Designing an antibody against a ribonuclease P protein

The target is the protein component of ribonuclease P, the enzyme that trims the 5′ leader from precursor tRNA. It comes from Candidatus Bipolaricaulota, and the sequence used here may be just one domain. The site spans strands, helices and loops, with hydrophobic patches set among acidic and basic side chains.

The target sequence is: MMNMSPTLGRDHRLRRRRDIAPVFQRGQRLEAPLFSFRILRKEEPTPRLLVVAGRRLGGAVTRNRVKRAVREGFRLHKEAFAYLDTVVIPRKEATRLRPGDLSERLVEEFREVSDGQRNPPHERGLPTEEG

The starting binder is an antibody Fv: VH: EVQLVQSGAEVKKPGESLKISCKGSGYDVTKRLIGWVRQMPGKGLEWMGDIFLRSSYIYYSEKFKVQVTISADKSISTAYLQWSSLKASDTAMYYCARMANNQGSAYDYWGQGTLVTVSS VL: DIVMTQTPLSLSVTPGQPASISCRSSQSVELEYGIKYLHWYLQKPGQSPQLLIYEGSNRYEGVPDRFSGSGSGTDFTLKISRVEAEDVGVYYCMQSYDSPKTFGQGTKVEIK

Modelled complex:
């Protein structure tokens, strides 16, 4: 009767209000098929994660299953989230995938929508594609 | 500049098939969701579904799931809305709209609309 | 489905006067940390809808500051501080909190 889902280490969690609030206030909002993201770029390479799994996803068992899958995908692919504080907001449709598939889909979707958010210095003055 | 250009107005008879299109330009169309919204004559707006062009993930309104097919051809940055057998009750204006990244799940750009008229 | 109820359904406004439109949802459209999945659109006569306010209170780029949105949970309001002739049309709220996305019935704003 073991908890099969590992937890994120303390250094990889957005936990304090002073760290979370800027992501919601100044972070970029990215929309994808199974997830919405809020990301805030920072100078420190160590990525941090918050998963916001509201009651629209279902009961506590379902919400925890989705949270674990998101954290697992993040843990296995930290490089995709480097230099970012990231809030992940799963959509209701995410509850239909098995945990392994959901973990892979998280990383795939994040790479798809966050690509192009890294503007080289020489392009800093150009409008972003997403407006 | 961002644009969504829809195919032209259609006049059809019940039982005929139809496929209307929405072509995006001025951005990477494959990285954004495109939604379809129906507006029946003199009525409000109804969400029909969304598609993510790169992966072809489709979210249907249950109301429309068996009535229409949403699809895409990402090589030409185009989303489609299709009926296999039109009914008179399908007479409506159909909009496509792009889901914003920086404005949450709002639709920030809309096509000009495609009027579909189905009458015997 | 989340039912979105707008009041009033019609407004006739003297130019330069304020207007206020209410949108009520049958259940909360707000997540933790104040994330509000409530948006406002204007459909001018003969035109496609256009985004005015996203996530409850954020004005979309290019939208005049006479438009403001407020509210939380189930109750949201769009205000126009001074209605102008170009503001004529039908205003819709939309929730994107849960599937299916749903719109209010619309509020027709006219100049009298």
């Amino acid at each position: 009767m073991m908890n099969m889902s590992p937890t994120l280490g303390r250094d990889h969690r957005l936990r304090r209000r002073r760290d979370i609030a800027p992501v919601f206030q100044r972070g970029q909002r990215l929309e994808a098929p199974l997830f919405s993201f809020r990301i805030l770029r920072k100078e420190e390479p160590t990525p941090r994660l918050l998963v916001v799994a509201g009651r629209r996803l279902g009961g506590a068992v379902t919400r925890n299953r989705v949270k674990r899958a998101v954290r697992e995908g993040f843990r296995l692919h930290k490089e995709a989230f480097a230099y970012l504080d990231t809030v992940v907001i799963p959509r209701k449709e995410a509850t239909r995938l098995r945990p392994g598939d959901l973990s892979e889909r998280l990383v795939e979707e994040f790479r798809e929508v966050s690509d192009g958010q890294r503007n080289p210095p020489h392009e800093r003055g150009l409008p972003t594609e997403e407006g | 500049e961002v644009q969504l250009v829809q195919s032209g107005a259609e006049v059809k008879k019940p039982g005929e098939s139809l496929k209307i299109s929405c072509k995006g330009s001025g951005y990477d169309v494959t990285k954004r969701l495109i939604g379809w919204v129906r507006q029946m004559p003199g009525k409000g707006l109804e969400w029909m579904g969304d598609i993510f062009l790169r992966s072809s993930y489709i979210y249907y309104s249950e109301k429309f799931k068996v009535q229409v097919t949403i699809s895409a051809d990402k090589s030409i940055s185009t989303a489609y809305l299709q009926w296999s057998s039109l009914k008179a009750s399908d007479t409506a204006m159909y909009y496509c709209a792009r889901m914003a990244n920086n404005q949450g799940s709002a639709y920030d750009y809309w096509g000009q609309g495609t009027l579909v008229t189905v009458s015997s | 489905d989340i039912v979105m109820t707008q009041t009033p359904l019609s407004l006739s406004v003297t130019p330069g006067q304020p207007a206020s439109i209410s949108c009520r949802s049958s259940q909360s459209v707000e997540l933790e940390y104040g994330i509000k999945y409530l948006h406002w659109y204007l459909q001018k006569p003969g035109q496609s809808p256009q985004l005015l306010i996203y996530e409850g209170s954020n004005r979309y780029e290019g939208v005049p500051d006479r438009f403001s949105g407020s509210g939380s949970g189930t109750d949201f309001t769009l205000k126009i501080s001074r209605v102008e002739a170009e503001d004529v049309g039908v205003y819709y709220c939309m929730q994107s909190y849960d599937s299916p996305k749903t719109f209010g019935q619309g509020t027709k704003v006219e100049i009298k």

Every structure and outcome here is predicted, and none rests on a binding measurement. Binder residues are marked HC for the heavy chain or LC for the light chain, and unmarked residues belong to the target. Numbering runs sequentially along each chain. Each variant is made from the parent sequence, meaning the best design so far, and compared with it.

HC L33, in CDR-H1, only grazes target E31, A32 and P33. Could HC L33F strengthen binding? Yes, predicted binding improves. The phenylalanine rests against A32 and P33, and HC F52 gains a contact with E112. The larger, flat ring probably fills space that leucine leaves open. The edit enters the parent sequence.

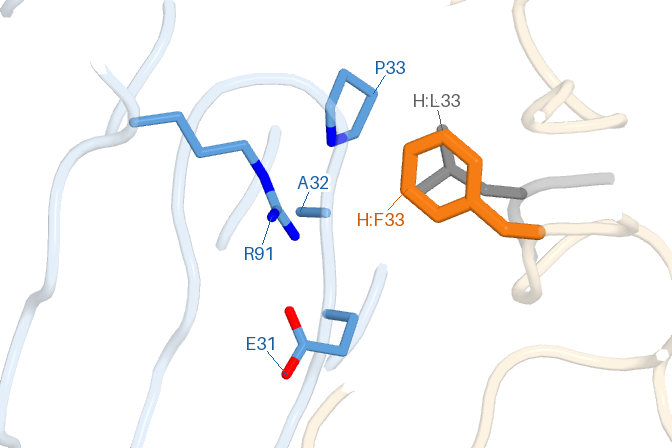
HC L33F is shown with the old side chain in gray, the new one in orange, and target E31, A32, P33 and R91 in blue. Dashes in these pictures mark polar contacts in a single prediction; a bond that most other predictions lack is treated as absent in the text.

In CDR-H2, HC R54 forms a salt bridge with target E112, and HC Y57 lies against P33 and L34. In CDR-H3, HC A100 brushes E31, while HC Q103 has no lasting contact. Do HC R54K, Y57F, A100S and Q103A together affect binding? They seem to: modelled binding improves, and all four are carried forward. The lysine and phenylalanine keep their predecessors' contacts, the serine still brushes E31, and the alanine just reaches R29. Such similar contacts do not explain the gain, and no single edit can claim it.

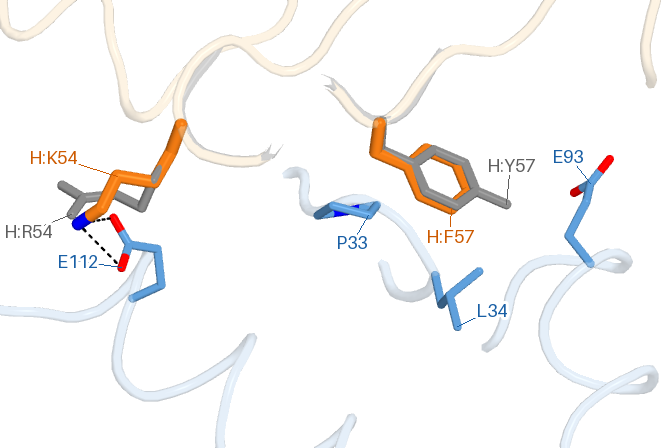
HC Y57F and HC R54K are shown with target P33, L34, E93 and E112.

HC M99, in CDR-H3, presses against target E31. Would you call HC M99D a favourable change? It is predicted to be unfavourable, so methionine stays. The shorter aspartate hardly reaches E31. It probably gives up useful packing while bringing a negative charge toward an acidic residue.

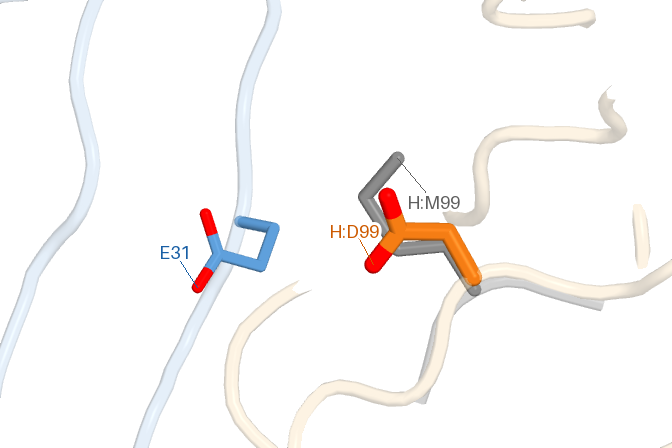
HC M99D is shown with target E31.

The framework residue LC Y54 makes only light contact with target R29. Could LC Y54W boost affinity? No, computed binding stays about level, and the edit is set aside. Tryptophan does settle against R29, as aromatic rings often do with arginine, but the added contact brings no clear benefit.

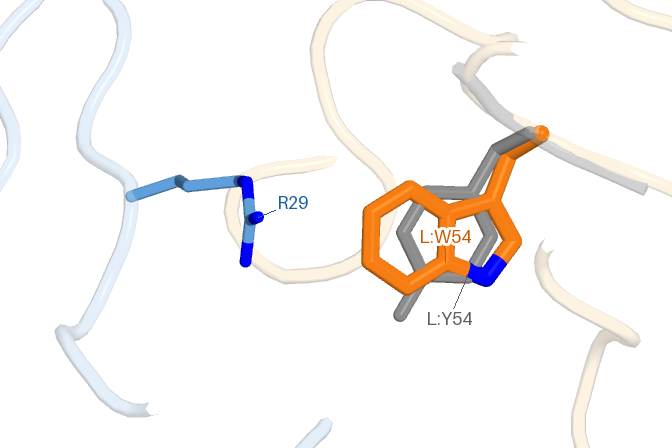
LC Y54W is shown with target R29.

HC R32 hydrogen-bonds to the backbone of target E130, while HC Y59 bonds to the backbone of P33 and leans on R91 and E93. HC N102 skims R29, and LC L31 skims G54, R56 and I89. Can you tell whether combining HC R32N, HC Y59E, HC N102Q and LC L31W alters binding? It appears to: predicted binding weakens, and the parent sequence stands.

HC N32 has no stable contact, and HC Q102 still only skims R29. HC E59 loses the tyrosine's contacts and puts a negative charge near E93. LC W31 packs against V52, G54 and R56, and several neighbouring contacts shift. Lost bonds and charge repulsion may outweigh the new packing, though the four effects cannot be separated.

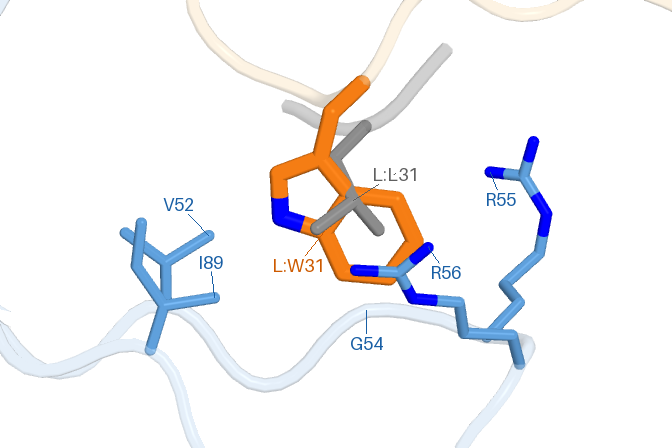
LC L31W is shown with target V52, G54, R55, R56 and I89.

HC F57 covers target P33 and L34. Is restoring tyrosine with HC F57Y favourable? The prediction is neutral, and phenylalanine is retained. Tyrosine covers the same two residues, so its hydroxyl seems to matter little. This also suggests that the earlier four-edit gain owes little to HC Y57F.

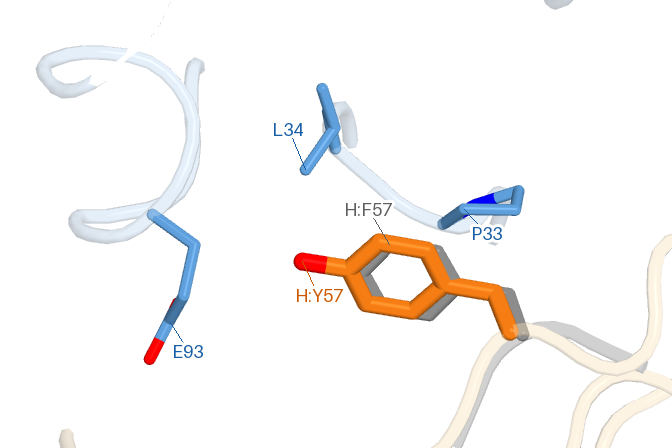
HC F57Y is shown with target P33, L34 and E93.

Could HC F57H, replacing that same ring over P33 and L34, tighten binding? No, binding is expected to stay about level, and the parent sequence is unchanged. The smaller, more polar histidine keeps P33 but lets go of L34, which suggests that the L34 contact is dispensable.

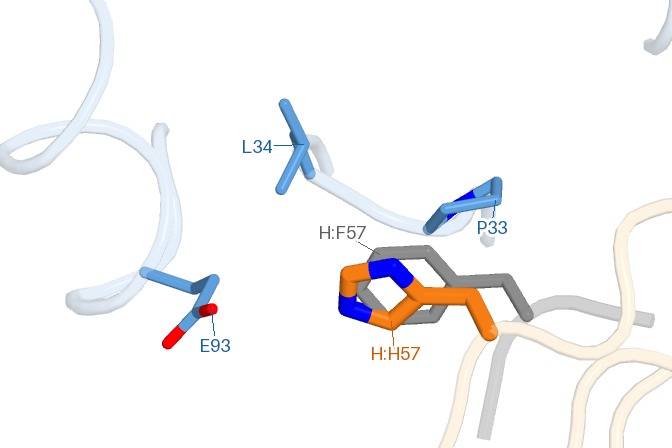
HC F57H is shown with target P33, L34 and E93.

HC K31 forms a salt bridge with target D115. HC N101 lies against R29 and L30 and hydrogen-bonds to the E31 backbone, while LC Y54 and LC N58 only graze R29. Do HC K31I, HC N101Q, LC Y54D and LC N58D together change binding? They do not appear to in the prediction, and none is kept.

Both aspartates form salt bridges with R29, but the isoleucine gives up the bridge to D115. HC Q101 trades the asparagine's contacts for a backbone-to-backbone hydrogen bond with R29 and a hydrogen bond to Q117. Gains and losses may cancel, or each may be small, since polar groups must shed water to pair up.

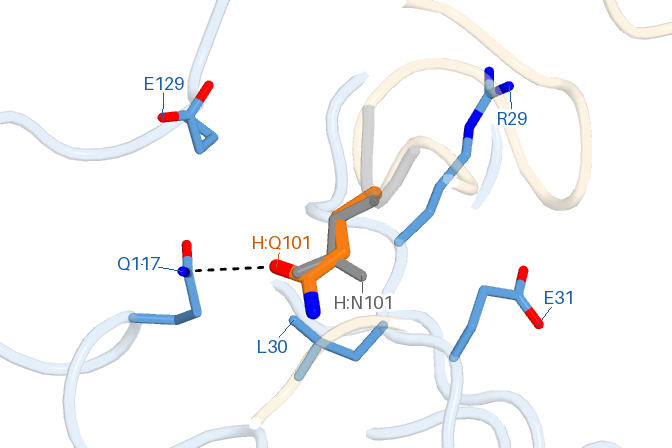
HC N101Q is shown with target R29, L30, E31, Q117 and E129.

LC I35, in CDR-L1, sits against target F24. Would you judge LC I35W favourable for binding? The modelled effect is unfavourable, so isoleucine remains. Tryptophan still meets F24, while LC L31 gains packing with I89 and HC N101 gains a backbone bond with R29. These contacts do not account for the decline, though the bulky ring may fit this spot poorly.

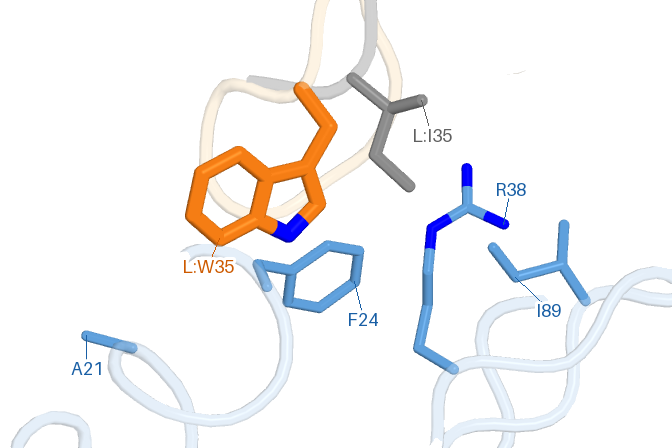
LC I35W is shown with target A21, F24, R38 and I89.

HC D108, in CDR-H3, has just a glancing contact with target G131. Could HC D108Q raise affinity? Yes, predicted binding improves, and the edit joins the parent sequence. The glutamine only brushes E130. Elsewhere, HC K31 gains packing with E112, while HC N101 loses its L30 contact and its bond to the E31 backbone. The contacts offer no clear explanation, but removing a negative charge near the target's acidic tail may ease repulsion.

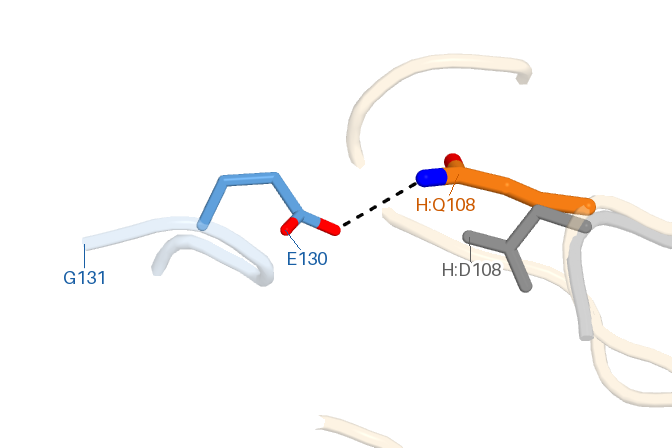
HC D108Q is shown with target E130 and G131.

LC Y37, in CDR-L1, lightly touches target S36, R56 and I89. Does LC Y37W make a difference to binding? Apparently not: computed binding is about the same, and tyrosine stays. The larger ring rests against I89, but that extra hydrophobic contact seems to add little.

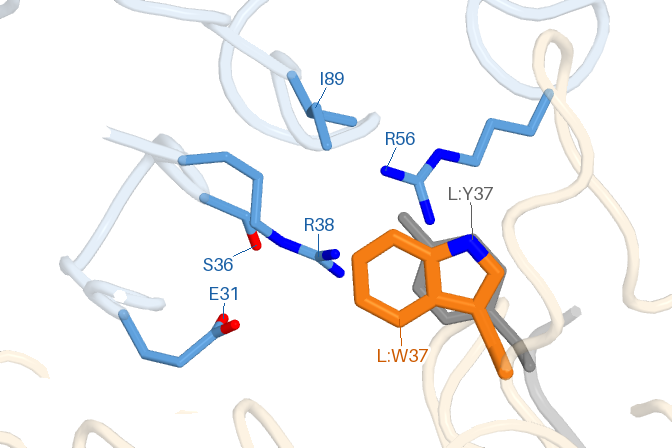
LC Y37W is shown with target E31, S36, R38, R56 and I89.

HC K31, in CDR-H1, now lies along target E112 as well as pairing with D115. Would you say HC K31M is favourable? It is predicted to be neither helpful nor harmful, and it is not adopted. Methionine preserves the E112 packing without the salt bridge, so that bridge probably contributes little.

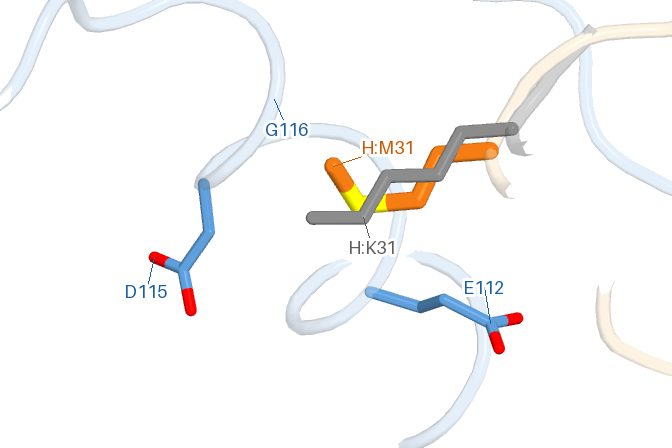
HC K31M is shown with target E112, D115 and G116.

Its neighbour HC R32 forms a salt bridge with target E129 in the current parent sequence. Could HC R32H improve binding? No, modelled binding stays about level, and arginine is kept. Histidine makes no lasting target contact, which suggests that this bridge is also expendable, perhaps because the tail is exposed to water.

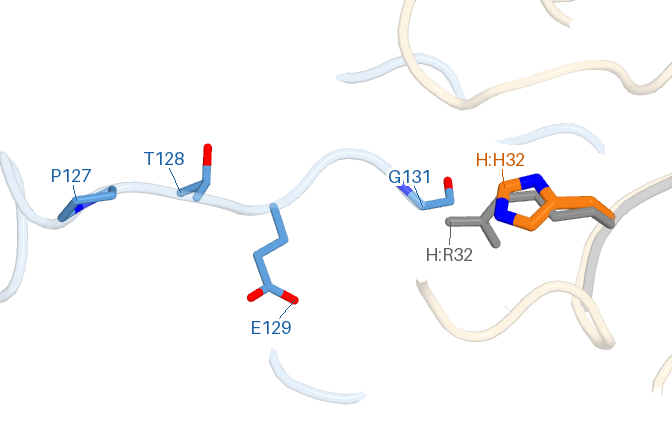
HC R32H is shown with target P127, T128, E129 and G131.

LC Y33, in CDR-L1, nestles against target I20, F24, L50 and V52. HC Y109 grazes E129 and E130, LC L31 grazes V52, G54, R56 and I89, and LC N58 grazes R29. Do HC Y109K, LC L31W, LC Y33T and LC N58D together affect binding? They seem to: predicted binding is far weaker, and the variant is dropped.

LC T33 keeps F24 and V52 but loses I20 and L50. HC K109 has no stable contact, and both HC R32 and HC R98 lose their salt bridges to E129. In return, LC W31 packs against G54, R56 and I89, and LC D58 pairs with R29. Uncovering part of the hydrophobic patch is a plausible cause, as is loosening the hold on the tail, but no edit is isolated here.

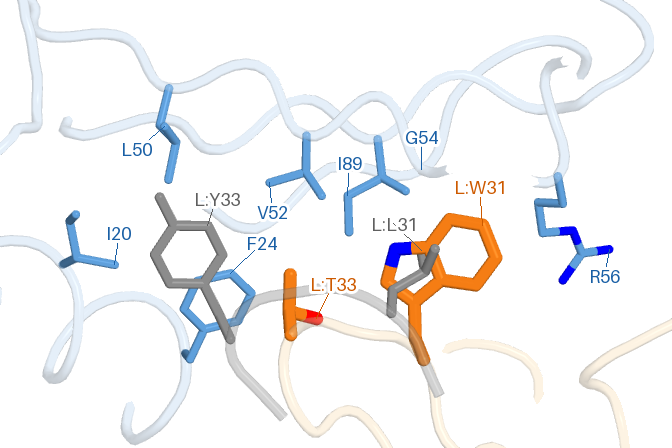
LC L31W and LC Y33T are shown with target I20, F24, L50, V52, G54, R56 and I89.

The best design overall carries HC L33F, R54K, Y57F, A100S, Q103A and D108Q, with the light chain unchanged. It is predicted to bind far better than the starting design, and its interface is modelled with confidence.

Its sequence is: VH: EVQLVQSGAEVKKPGESLKISCKGSGYDVTKRFIGWVRQMPGKGLEWMGDIFLKSSFIYYSEKFKVQVTISADKSISTAYLQWSSLKASDTAMYYCARMSNNAGSAYQYWGQGTLVTVSS VL: DIVMTQTPLSLSVTPGQPASISCRSSQSVELEYGIKYLHWYLQKPGQSPQLLIYEGSNRYEGVPDRFSGSGSGTDFTLKISRVEAEDVGVYYCMQSYDSPKTFGQGTKVEIK

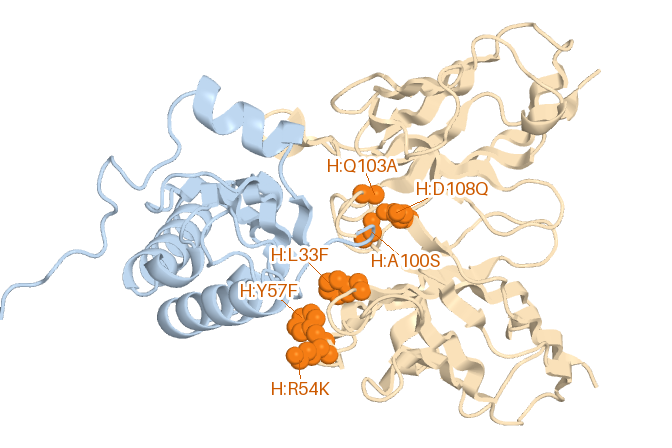
The final complex is shown with the target in pale blue, the binder in pale orange, and the side chains that differ from the start as orange spheres.

What does this target want from a binder? The predictions favour aromatic rings around target P33, notably phenylalanine over leucine at HC 33. HC F52 and HC Y59 share that surface, as does HC 57, where phenylalanine, tyrosine and histidine fare alike. They also favour uncharged side chains over aspartate at two positions near target acids: methionine at HC 99 and glutamine at HC 108.

On the light chain, LC Y33 and LC I35 cover the hydrophobic patch around target F24. The predictions support isoleucine over tryptophan at LC 35 and, less directly, keeping the ring at LC 33. The modelled interface also pairs HC K54 with E112, HC R98 with E129, LC E55 with R29 and R38, and LC D98 with K92, though no variant tests those charges alone.

The predictions offer little reward for tryptophan at LC 37 or LC 54, and little penalty for losing the salt bridge at either HC 31 or HC 32. They argue against placing acids near target E31 or the acidic tail. With less certainty, because the evidence comes from combined edits, they also argue against an acid at HC 59 and a small side chain at LC 33.